A tryptophan is the largest side chain on the helical face of the target, a YCII-related domain-containing protein from Cellulomonas. It shares that face with a tyrosine, several alanines and a scattering of charged residues.

Target sequence: MAEFTVVLYRDDARDEALTTEERDRAWAAHSAFQQYCADQGWEIVATRALGAAARARSLRSDGRAGVVVTDGPYAETAEQVGGFYLVARTSLDALTEAVSALALNGESVEIRPTVRFVDGVPVDGDHALTAP

Starting minibinder, 85 residues: SKEYLEKYEEAVDAKDLDKAREILAEFIKENPDSEEVKRLRKSVEAADDYVELVREKGKSKLAEKLREAGAIMFLKLLEGIIEHR

The predicted pose of the binder on its target:
């Protein structure tokens, strides 16, 4: 059993075009996902929706001693990170099955093993399965 | 009323989801003008659409589990409406 980060991607134009019925179904899907995790004994350690990508501030090195600061998302792609779940006490295969329902409802989703740190030292139940 | 909540919870605990839905439908029908109940009805419809989508995509076992999760969600909503929470 390990911890995973479920990254939710958002396309602002697609989201703005959703009907009321589609928005309600998306809400129902996320509510059901959270309850499903509880029913399986999985822990949602944290979850957040992020604000619009246009409201982001991005920073990068200018290649010298300076930093470039821009408004908007770092990556200029149609889909941007829009939220996440940190889910513990699960497995990649089991979590993938549960998350597939979100994907079937139109979510773009990526699952990554989470590396936790305690006193600056990485700790993970299933971390070794994804690290050399 | 509390009678609906008790009956609904009992049906959910027994995993008799068809009975649970009947009880919920009766509660909704008896309270057609309540804004909280209108929101509950909308939530039930959206959840049913979601479960059916998952089932139509060939994930019938997952759809059944999501339907069970949905029933627990409705218990919490019903509890909030009846007990004013």
């Amino acid at each position: 059993m390990a911890e995973f980060t479920v990254v939710l991607y958002r396309d602002d134009a697609r989201d703005e075009a959703l009907t009321t019925e589609e928005r309600d179904r998306a809400w129902a899907a996320h509510s059901a996902f959270q309850q499903y995790c509880a029913d399986q004994g999985w822990e949602i350690v944290a979850t957040r929706a992020l604000g619009a990508a246009a409201r982001a501030r991005s920073l990068r090195s200018d290649g010298r001693a300076g930093v470039v600061v821009t408004d908007g998302p770092y990556a200029e792609t149609a889909e941007q990170v829009g939220g996440f779940y940190l889910v513990a006490r699960t497995s990649l295969d089991a979590l993938t099955e549960a998350v597939s329902a979100l994907a079937l409802n139109g979510e773009s989703v990526e699952i990554r093993p989470t590396v936790r740190f305690v006193d600056g030292v990485p700790v993970d139940g299933d971390h070794a399965l994804t690290a050399p | 009323s509390k009678e609906y909540l008790e009956k609904y919870e009992e049906a959910v605990d027994a995993k008799d989801l068809d009975k649970a839905r009947e009880i919920l439908a009766e509660f909704i029908k008896e309270n057609p003008d309540s804004e909280e109940v209108k929101r509950l009805r909308k939530s039930v419809e959206a959840a049913d659409d979601y479960v059916e989508l998952v089932r139509e995509k060939g994930k019938s076992k997952l759809a059944e589990k999501l339907r069970e999760a949905g029933a627990i969600m409705f218990l919490k909503l019903l509890e909030g409406i009846i007990e004013h929470r």

All structures are computed, as is every judgment of stronger, weaker or unchanged binding; nothing is measured. Mutations are always in the binder, and each design is compared with the parent sequence, the best one up to that point.

## Design 1: L53T+A69T

Threonine replaces both L53 in binder helix 3, which touches target N105, and A69 in helix 4, which touches target Q35. The modeled complex suggests that the pair loosens binding, so the parent stands. The variant cannot be placed reliably. A polar, β-branched residue may suit these helical contacts poorly, but the two effects cannot be separated.

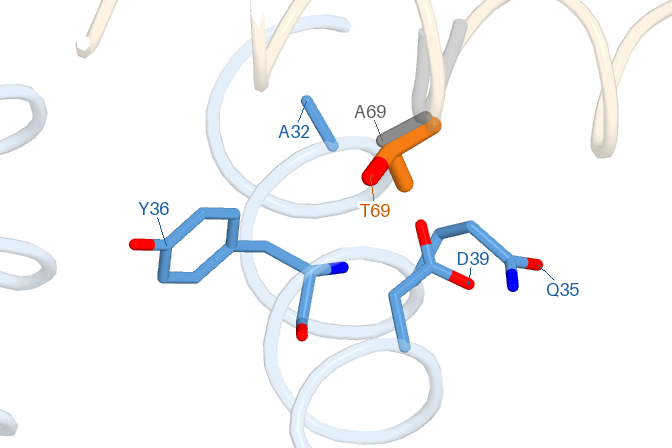
A69T overlaid on the parent's pose, with the old side chain gray, the new one orange, and target A32, Q35, Y36 and D39 blue. The close-ups each come from a single predicted structure, whose polar contacts are dashed; a bond that most other predictions lack is treated as absent in the text.

## Design 2: A69G

A69G removes the methyl group that rests against target Q35. Predicted affinity falls, and alanine stays. No dependable pose emerges, though glycine plausibly both gives up packing and makes helix 4 more flexible.

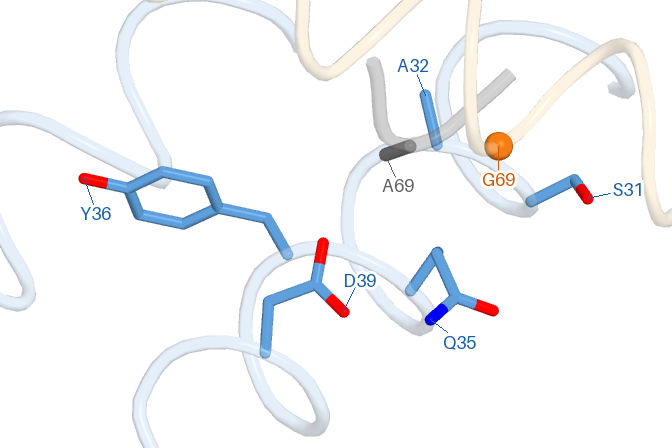
A69G beside target S31, A32, Q35, Y36 and D39.

## Design 3: S43L

Binder S43, in helix 3, has no consistent partner on the target. The S43L form is predicted to grip more tightly and becomes the parent sequence. Leucine reaches target W27 and A28, probably covering nonpolar surface that the short, polar serine leaves exposed.

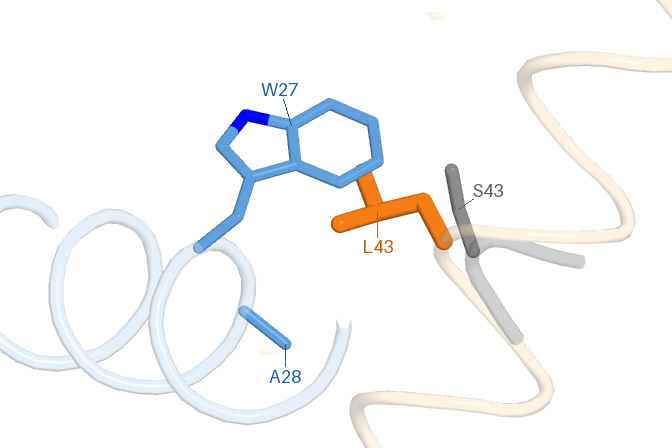
S43L beside target W27 and A28.

## Design 4: M73A

M73A shortens a helix 4 side chain that lies against target S31. The computed call is that binding is up, and the mutation is carried forward. Alanine only grazes that serine, but contacts appear elsewhere: binder R39 forms a salt bridge with target D24, binder L43 meets the same aspartate, and binder F74 meets target W27. Removing methionine's bulk may let both helices settle more closely.

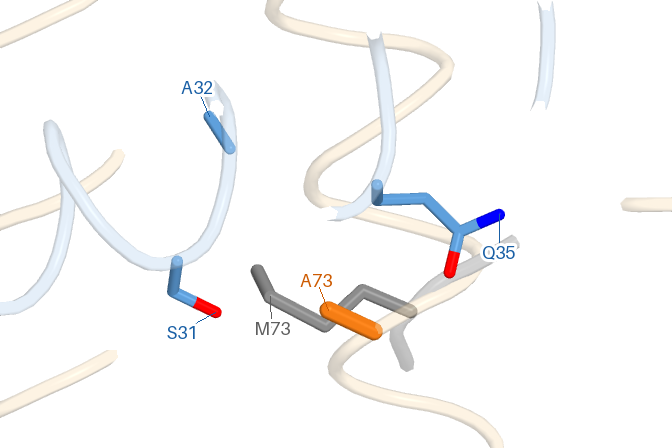
M73A beside target S31, A32 and Q35.

## Design 5: Y50L

Binder Y50, in helix 3, spans target R25, A29 and N105. Modeling suggests that Y50L greatly loosens binding, so tyrosine is retained. Leucine keeps those partners and adds target A28. Binder V54 and L66 gain target L104 and A101, respectively, while binder L53 loses target N105. These exchanges do not explain so large a drop; perhaps the broad aromatic ring fills the space better.

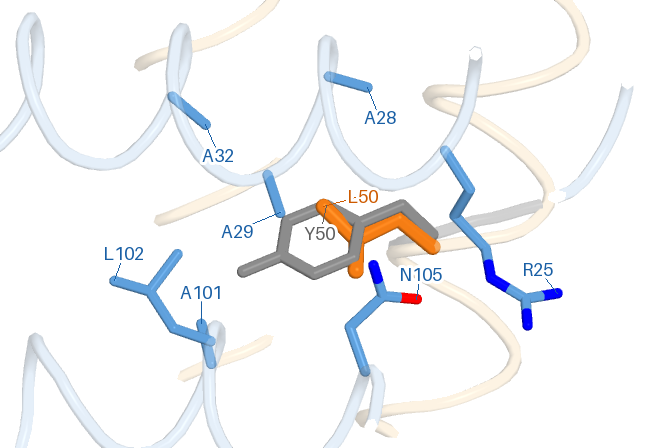
Y50L among target R25, A28, A29, A101 and N105.

## Design 6: L43R

L43R puts a positive charge in place of the leucine touching target D24 and W27. Computed affinity falls, and the parent is kept. Arginine stays against the tryptophan, which binder L77 now also reaches, but loses the aspartate despite their opposite charges. A compact nonpolar side chain seems to fit better here.

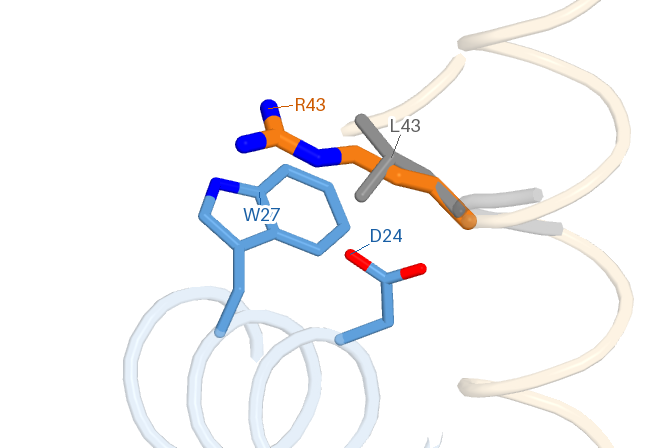
L43R beside target D24 and W27.

## Design 7: A46D+L66I

A46D alters a helix 3 contact with target D24, and L66I a helix 4 contact with target Y36. This form is expected to grip far less tightly and is set aside. Its pose is uncertain. The new aspartate may be repelled by target D24, and isoleucine's branching may disturb packing against the tyrosine; either could account for the loss.

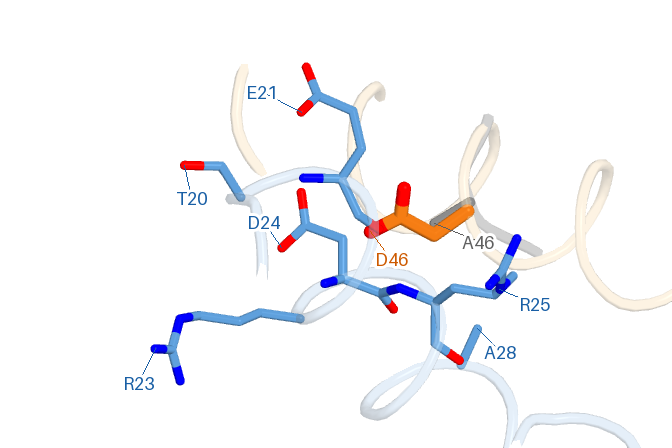
A46D overlaid on the parent's pose, near target E21, D24, R25 and A28.

## Design 8: I72K

Binder I72, in helix 4, leans on target Q35. For I72K, the prediction is that binding is up, and lysine joins S43L+M73A in the parent sequence. It preserves the glutamine contact and adds a salt bridge to target D39. Lysine likely suits this spot because its hydrocarbon stem can still pack while its charged tip reaches the acid.

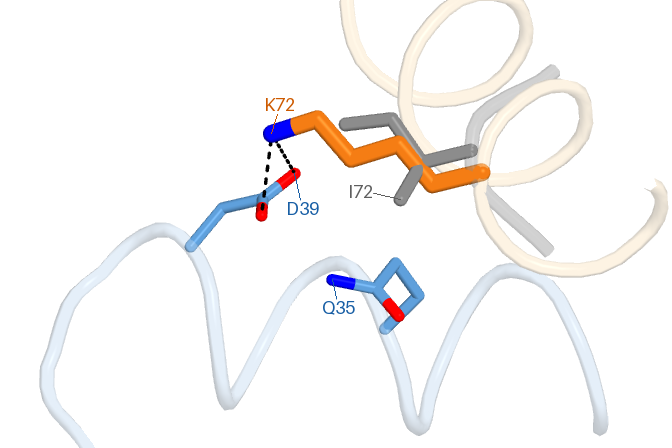
I72K beside target Q35 and D39.

## Design 9: Y50S+G70V

Y50S removes the ring that contacts target R25, A28, A29, A101 and N105, while G70V enlarges a helix 4 residue that scarcely reaches target A32. The model suggests looser binding, and neither mutation is kept. Serine hydrogen-bonds to target N105, and valine rests on target A32. Binder A46 and D49 also gain target R25, and binder V54 gains target A101. Losing tyrosine's broad coverage probably outweighs these additions, in line with Y50L, although neither mutation is tested alone.

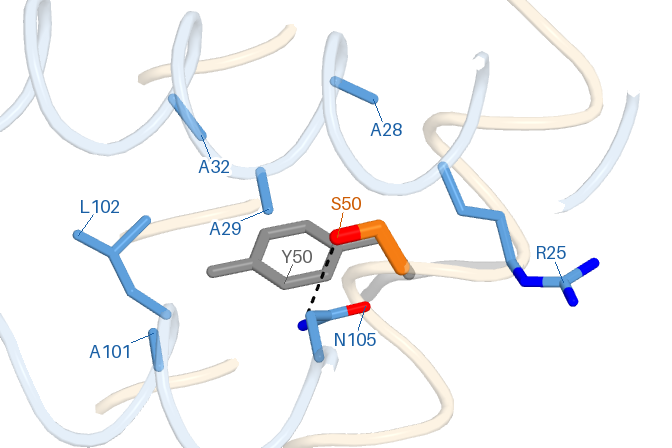
Y50S among target R25, A28, A29, A101 and N105.

## Design 10: L62V+K65R

L62V+K65R modifies two helix 4 residues that both touch target Y36. Predicted affinity falls sharply, leaving the parent in place. Without a reliable pose, the cause is open: valine's shorter reach or arginine's bulkier tip could each upset the fit around the tyrosine.

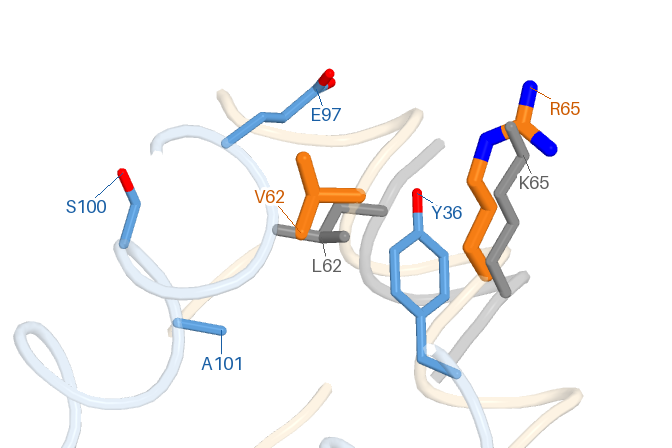
L62V+K65R near target Y36, E97, S100 and A101.

## Design 11: V54L

Binder V54, in helix 3, only brushes target A101. The V54L form is predicted to grip about as tightly as the parent and is not adopted here. Leucine engages target A101 and L104, while binder A46 gains target R25 and binder K59 gains target L104. However, binder Y50 loses target A28 and A101, and binder L62 loses target Y36, so gains and losses may cancel.

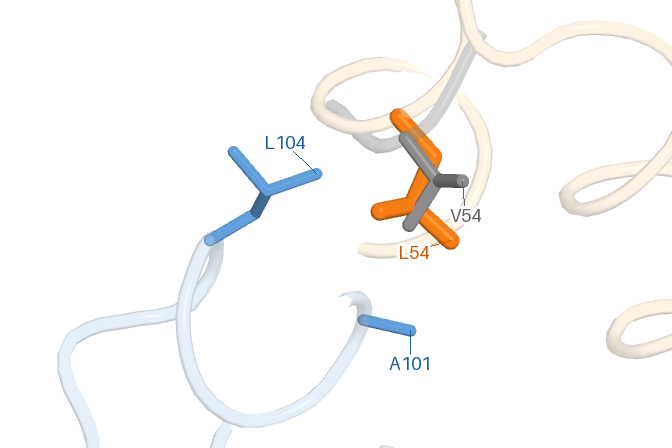
V54L beside target A101 and L104.

## Design 12: Y4F+D49K

Y4F changes a helix 1 residue with no stable target contact, and D49K reverses a helix 3 charge at the fringe of target R25. The computed call is that binding is roughly flat, so the parent stands. Binder F4 remains unengaged, while lysine forms a salt bridge with target E21. Among other shifts, binder L53 trades target N105 for L104. A salt bridge at the rim may add little because water competes for both charges.

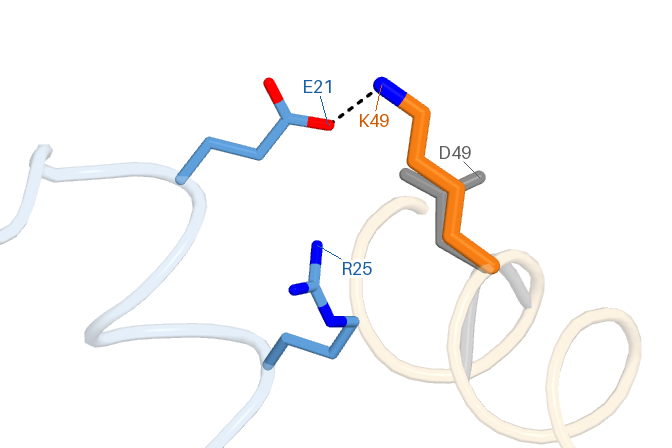
D49K beside target E21 and R25.

## Design 13: A69K

In the current parent, binder A69 sits among target A32, Q35 and Y36. Modeling suggests that A69K loosens binding severely, and it is dropped. No trustworthy pose is obtained. A space that fits a methyl group probably cannot accommodate a long, charged side chain.

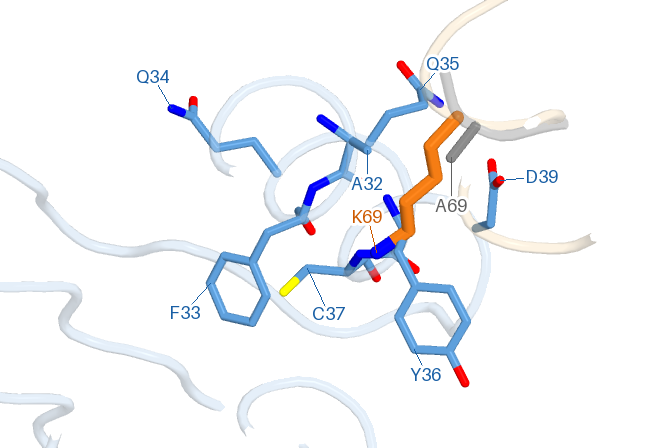
A69K overlaid on the parent's pose, near target A32, Q35, Y36 and D39.

## Design 14: K59Q+A73G

K59Q neutralizes a loop residue that skims target S100 and L104, and A73G removes a methyl group that skims target S31. Expected affinity falls steeply, and both are discarded. Glutamine contacts target L104, while glycine has no lasting partner. Binder Y50 gains a hydrogen bond to the backbone of target A101, but binder L62 and L66 both lose target Y36. Glycine may destabilize helix 4, though the lost charge could also contribute.

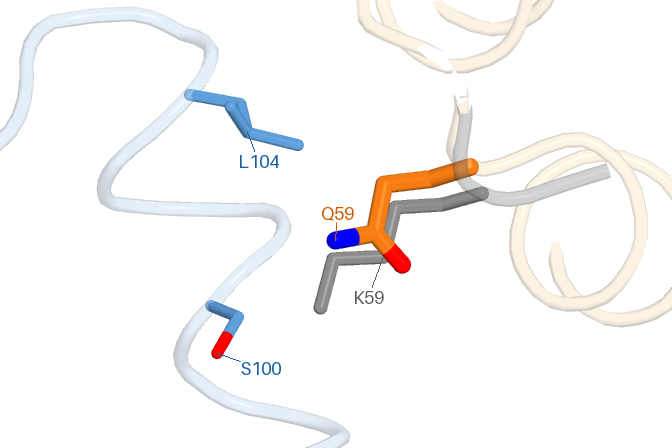
K59Q beside target S100 and L104.

## Design 15: L43Y

L43Y places an aromatic ring where leucine meets target D24 and W27. This form is predicted to hold the target far less tightly, so leucine remains. Tyrosine keeps only the tryptophan contact. Binder R39 loses its salt bridge to target D24, binder Y50 loses target A28, and binder F74 loses target W27. The spread of these losses suggests that the larger ring props the interface open.

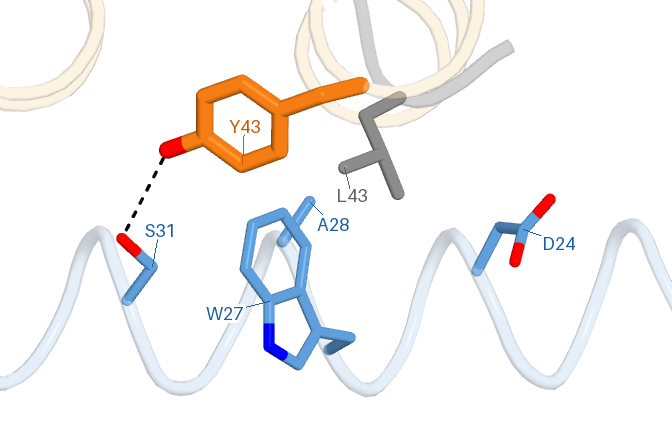
L43Y beside target D24, W27, A28 and S31.

## Design 16: L62I

L62I moves the branch point of a side chain lying against target Y36. The prediction is that binding is down, and the parent is retained. Isoleucine touches target E97 instead, and binder L66 also loses target Y36, although binder Y50 gains a hydrogen bond to the backbone of target A101. Branching nearer the backbone may shift this part of helix 4, which would also fit the result for L62V+K65R.

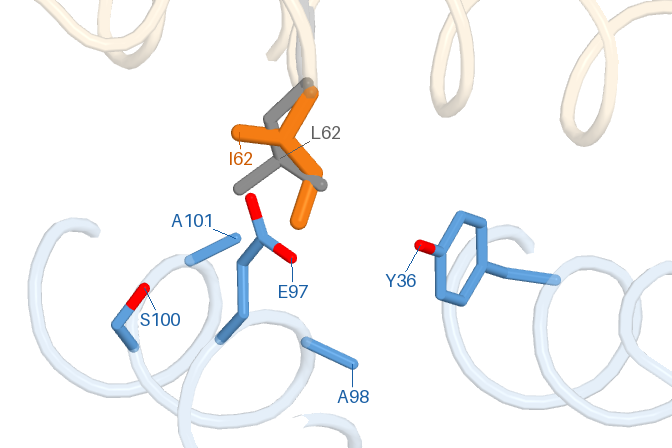
L62I near target Y36, E97, S100 and A101.

## Design 17: A69I

A69I brings a larger nonpolar residue to the position bordered by target A32, Q35 and Y36. Modeled affinity falls greatly, and alanine is kept. The variant has no reliable pose. Since both isoleucine and lysine fare badly, bulk is the likely obstacle, while the glycine result suggests that the methyl group is still needed.

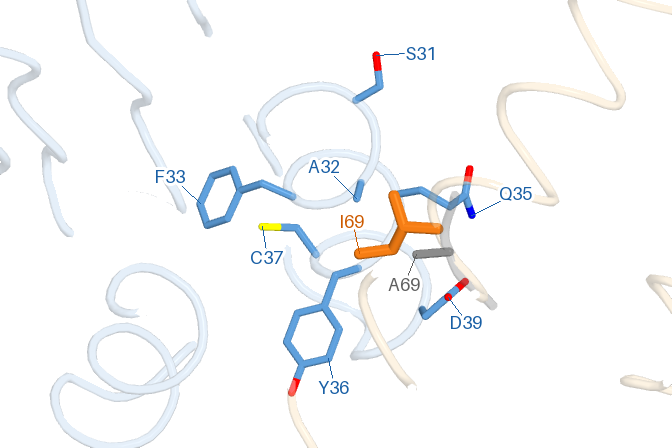
A69I overlaid on the parent's pose, near target S31, A32, Q35 and Y36.

## Design 18: V54L+G70L

Leucine replaces binder V54 and G70, which make only marginal contact with target A101 and A32, respectively. The modeled complex suggests tighter binding, and both mutations are adopted. Binder L54 covers target A101 and L104, and binder L70 covers target A28 and A32. Binder Y50 hydrogen-bonds to the backbone of target A101 and binder K59 gains target L104, although binder L62 loses target Y36.

Because V54L alone is about neutral in the same parent, the gain points to G70L, by itself or in cooperation with V54L. Leucine probably fills a gap above the target's small alanines, and it also favors a helix more than glycine does.

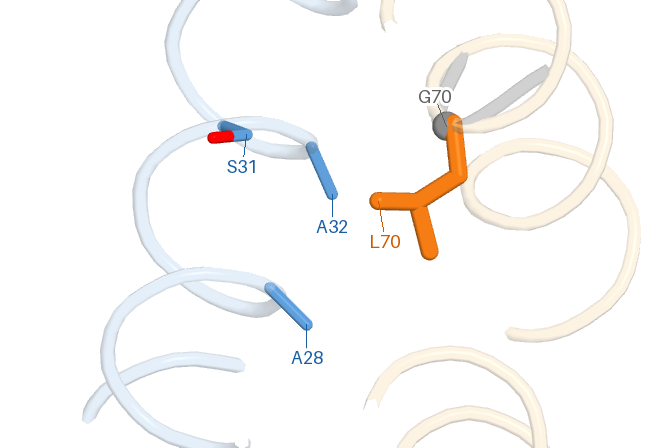
G70L beside target A28, S31 and A32.

## What the target asks of a binder

The best design overall is design 18, which carries S43L+V54L+G70L+I72K+M73A. It is predicted to bind far better than the starting sequence, and its interface is modeled with confidence.

Final sequence: SKEYLEKYEEAVDAKDLDKAREILAEFIKENPDSEEVKRLRKLVEAADDYVELLREKGKSKLAEKLREALAKAFLKLLEGIIEHR

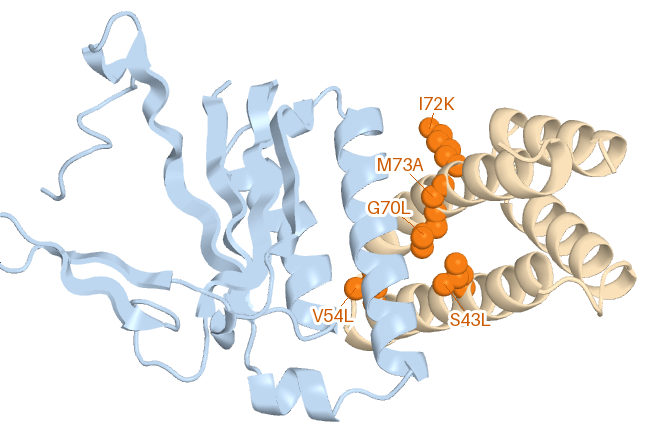
The whole final complex, with the target pale blue, the binder pale orange, and side chains that differ from the start as orange spheres.

The predictions favor a binder that lays helices 3 and 4 across the target's alanine-rich face, with side chains sized to the space available. On binder helix 3, they favor tyrosine at 50, spanning target R25 to N105, and leucine at 43 against target W27, which binder F74 and L77 also contact. Position 54 accepts valine or leucine. On binder helix 4, they favor leucine at 70 over target A28 and A32, alanine at 69, and alanine over methionine at 73. Binder L62, K65 and L66, near target Y36, are best left alone, although the evidence for the latter two comes only from paired mutations.

Around this core, the models favor lysine at binder position 72, facing target D39. The final interface also pairs binder R39 with target D24 and binder K76 with target Q35. An added salt bridge need not help, as the design containing D49K illustrates.

The predictions argue against glycine or bulky residues at binder position 69, smaller replacements for the tyrosine at 50, arginine or tyrosine at 43, and β-branching at 62. Less certainly, since each is tested only with a second mutation, they also disfavor aspartate at 46 and glycine at 73.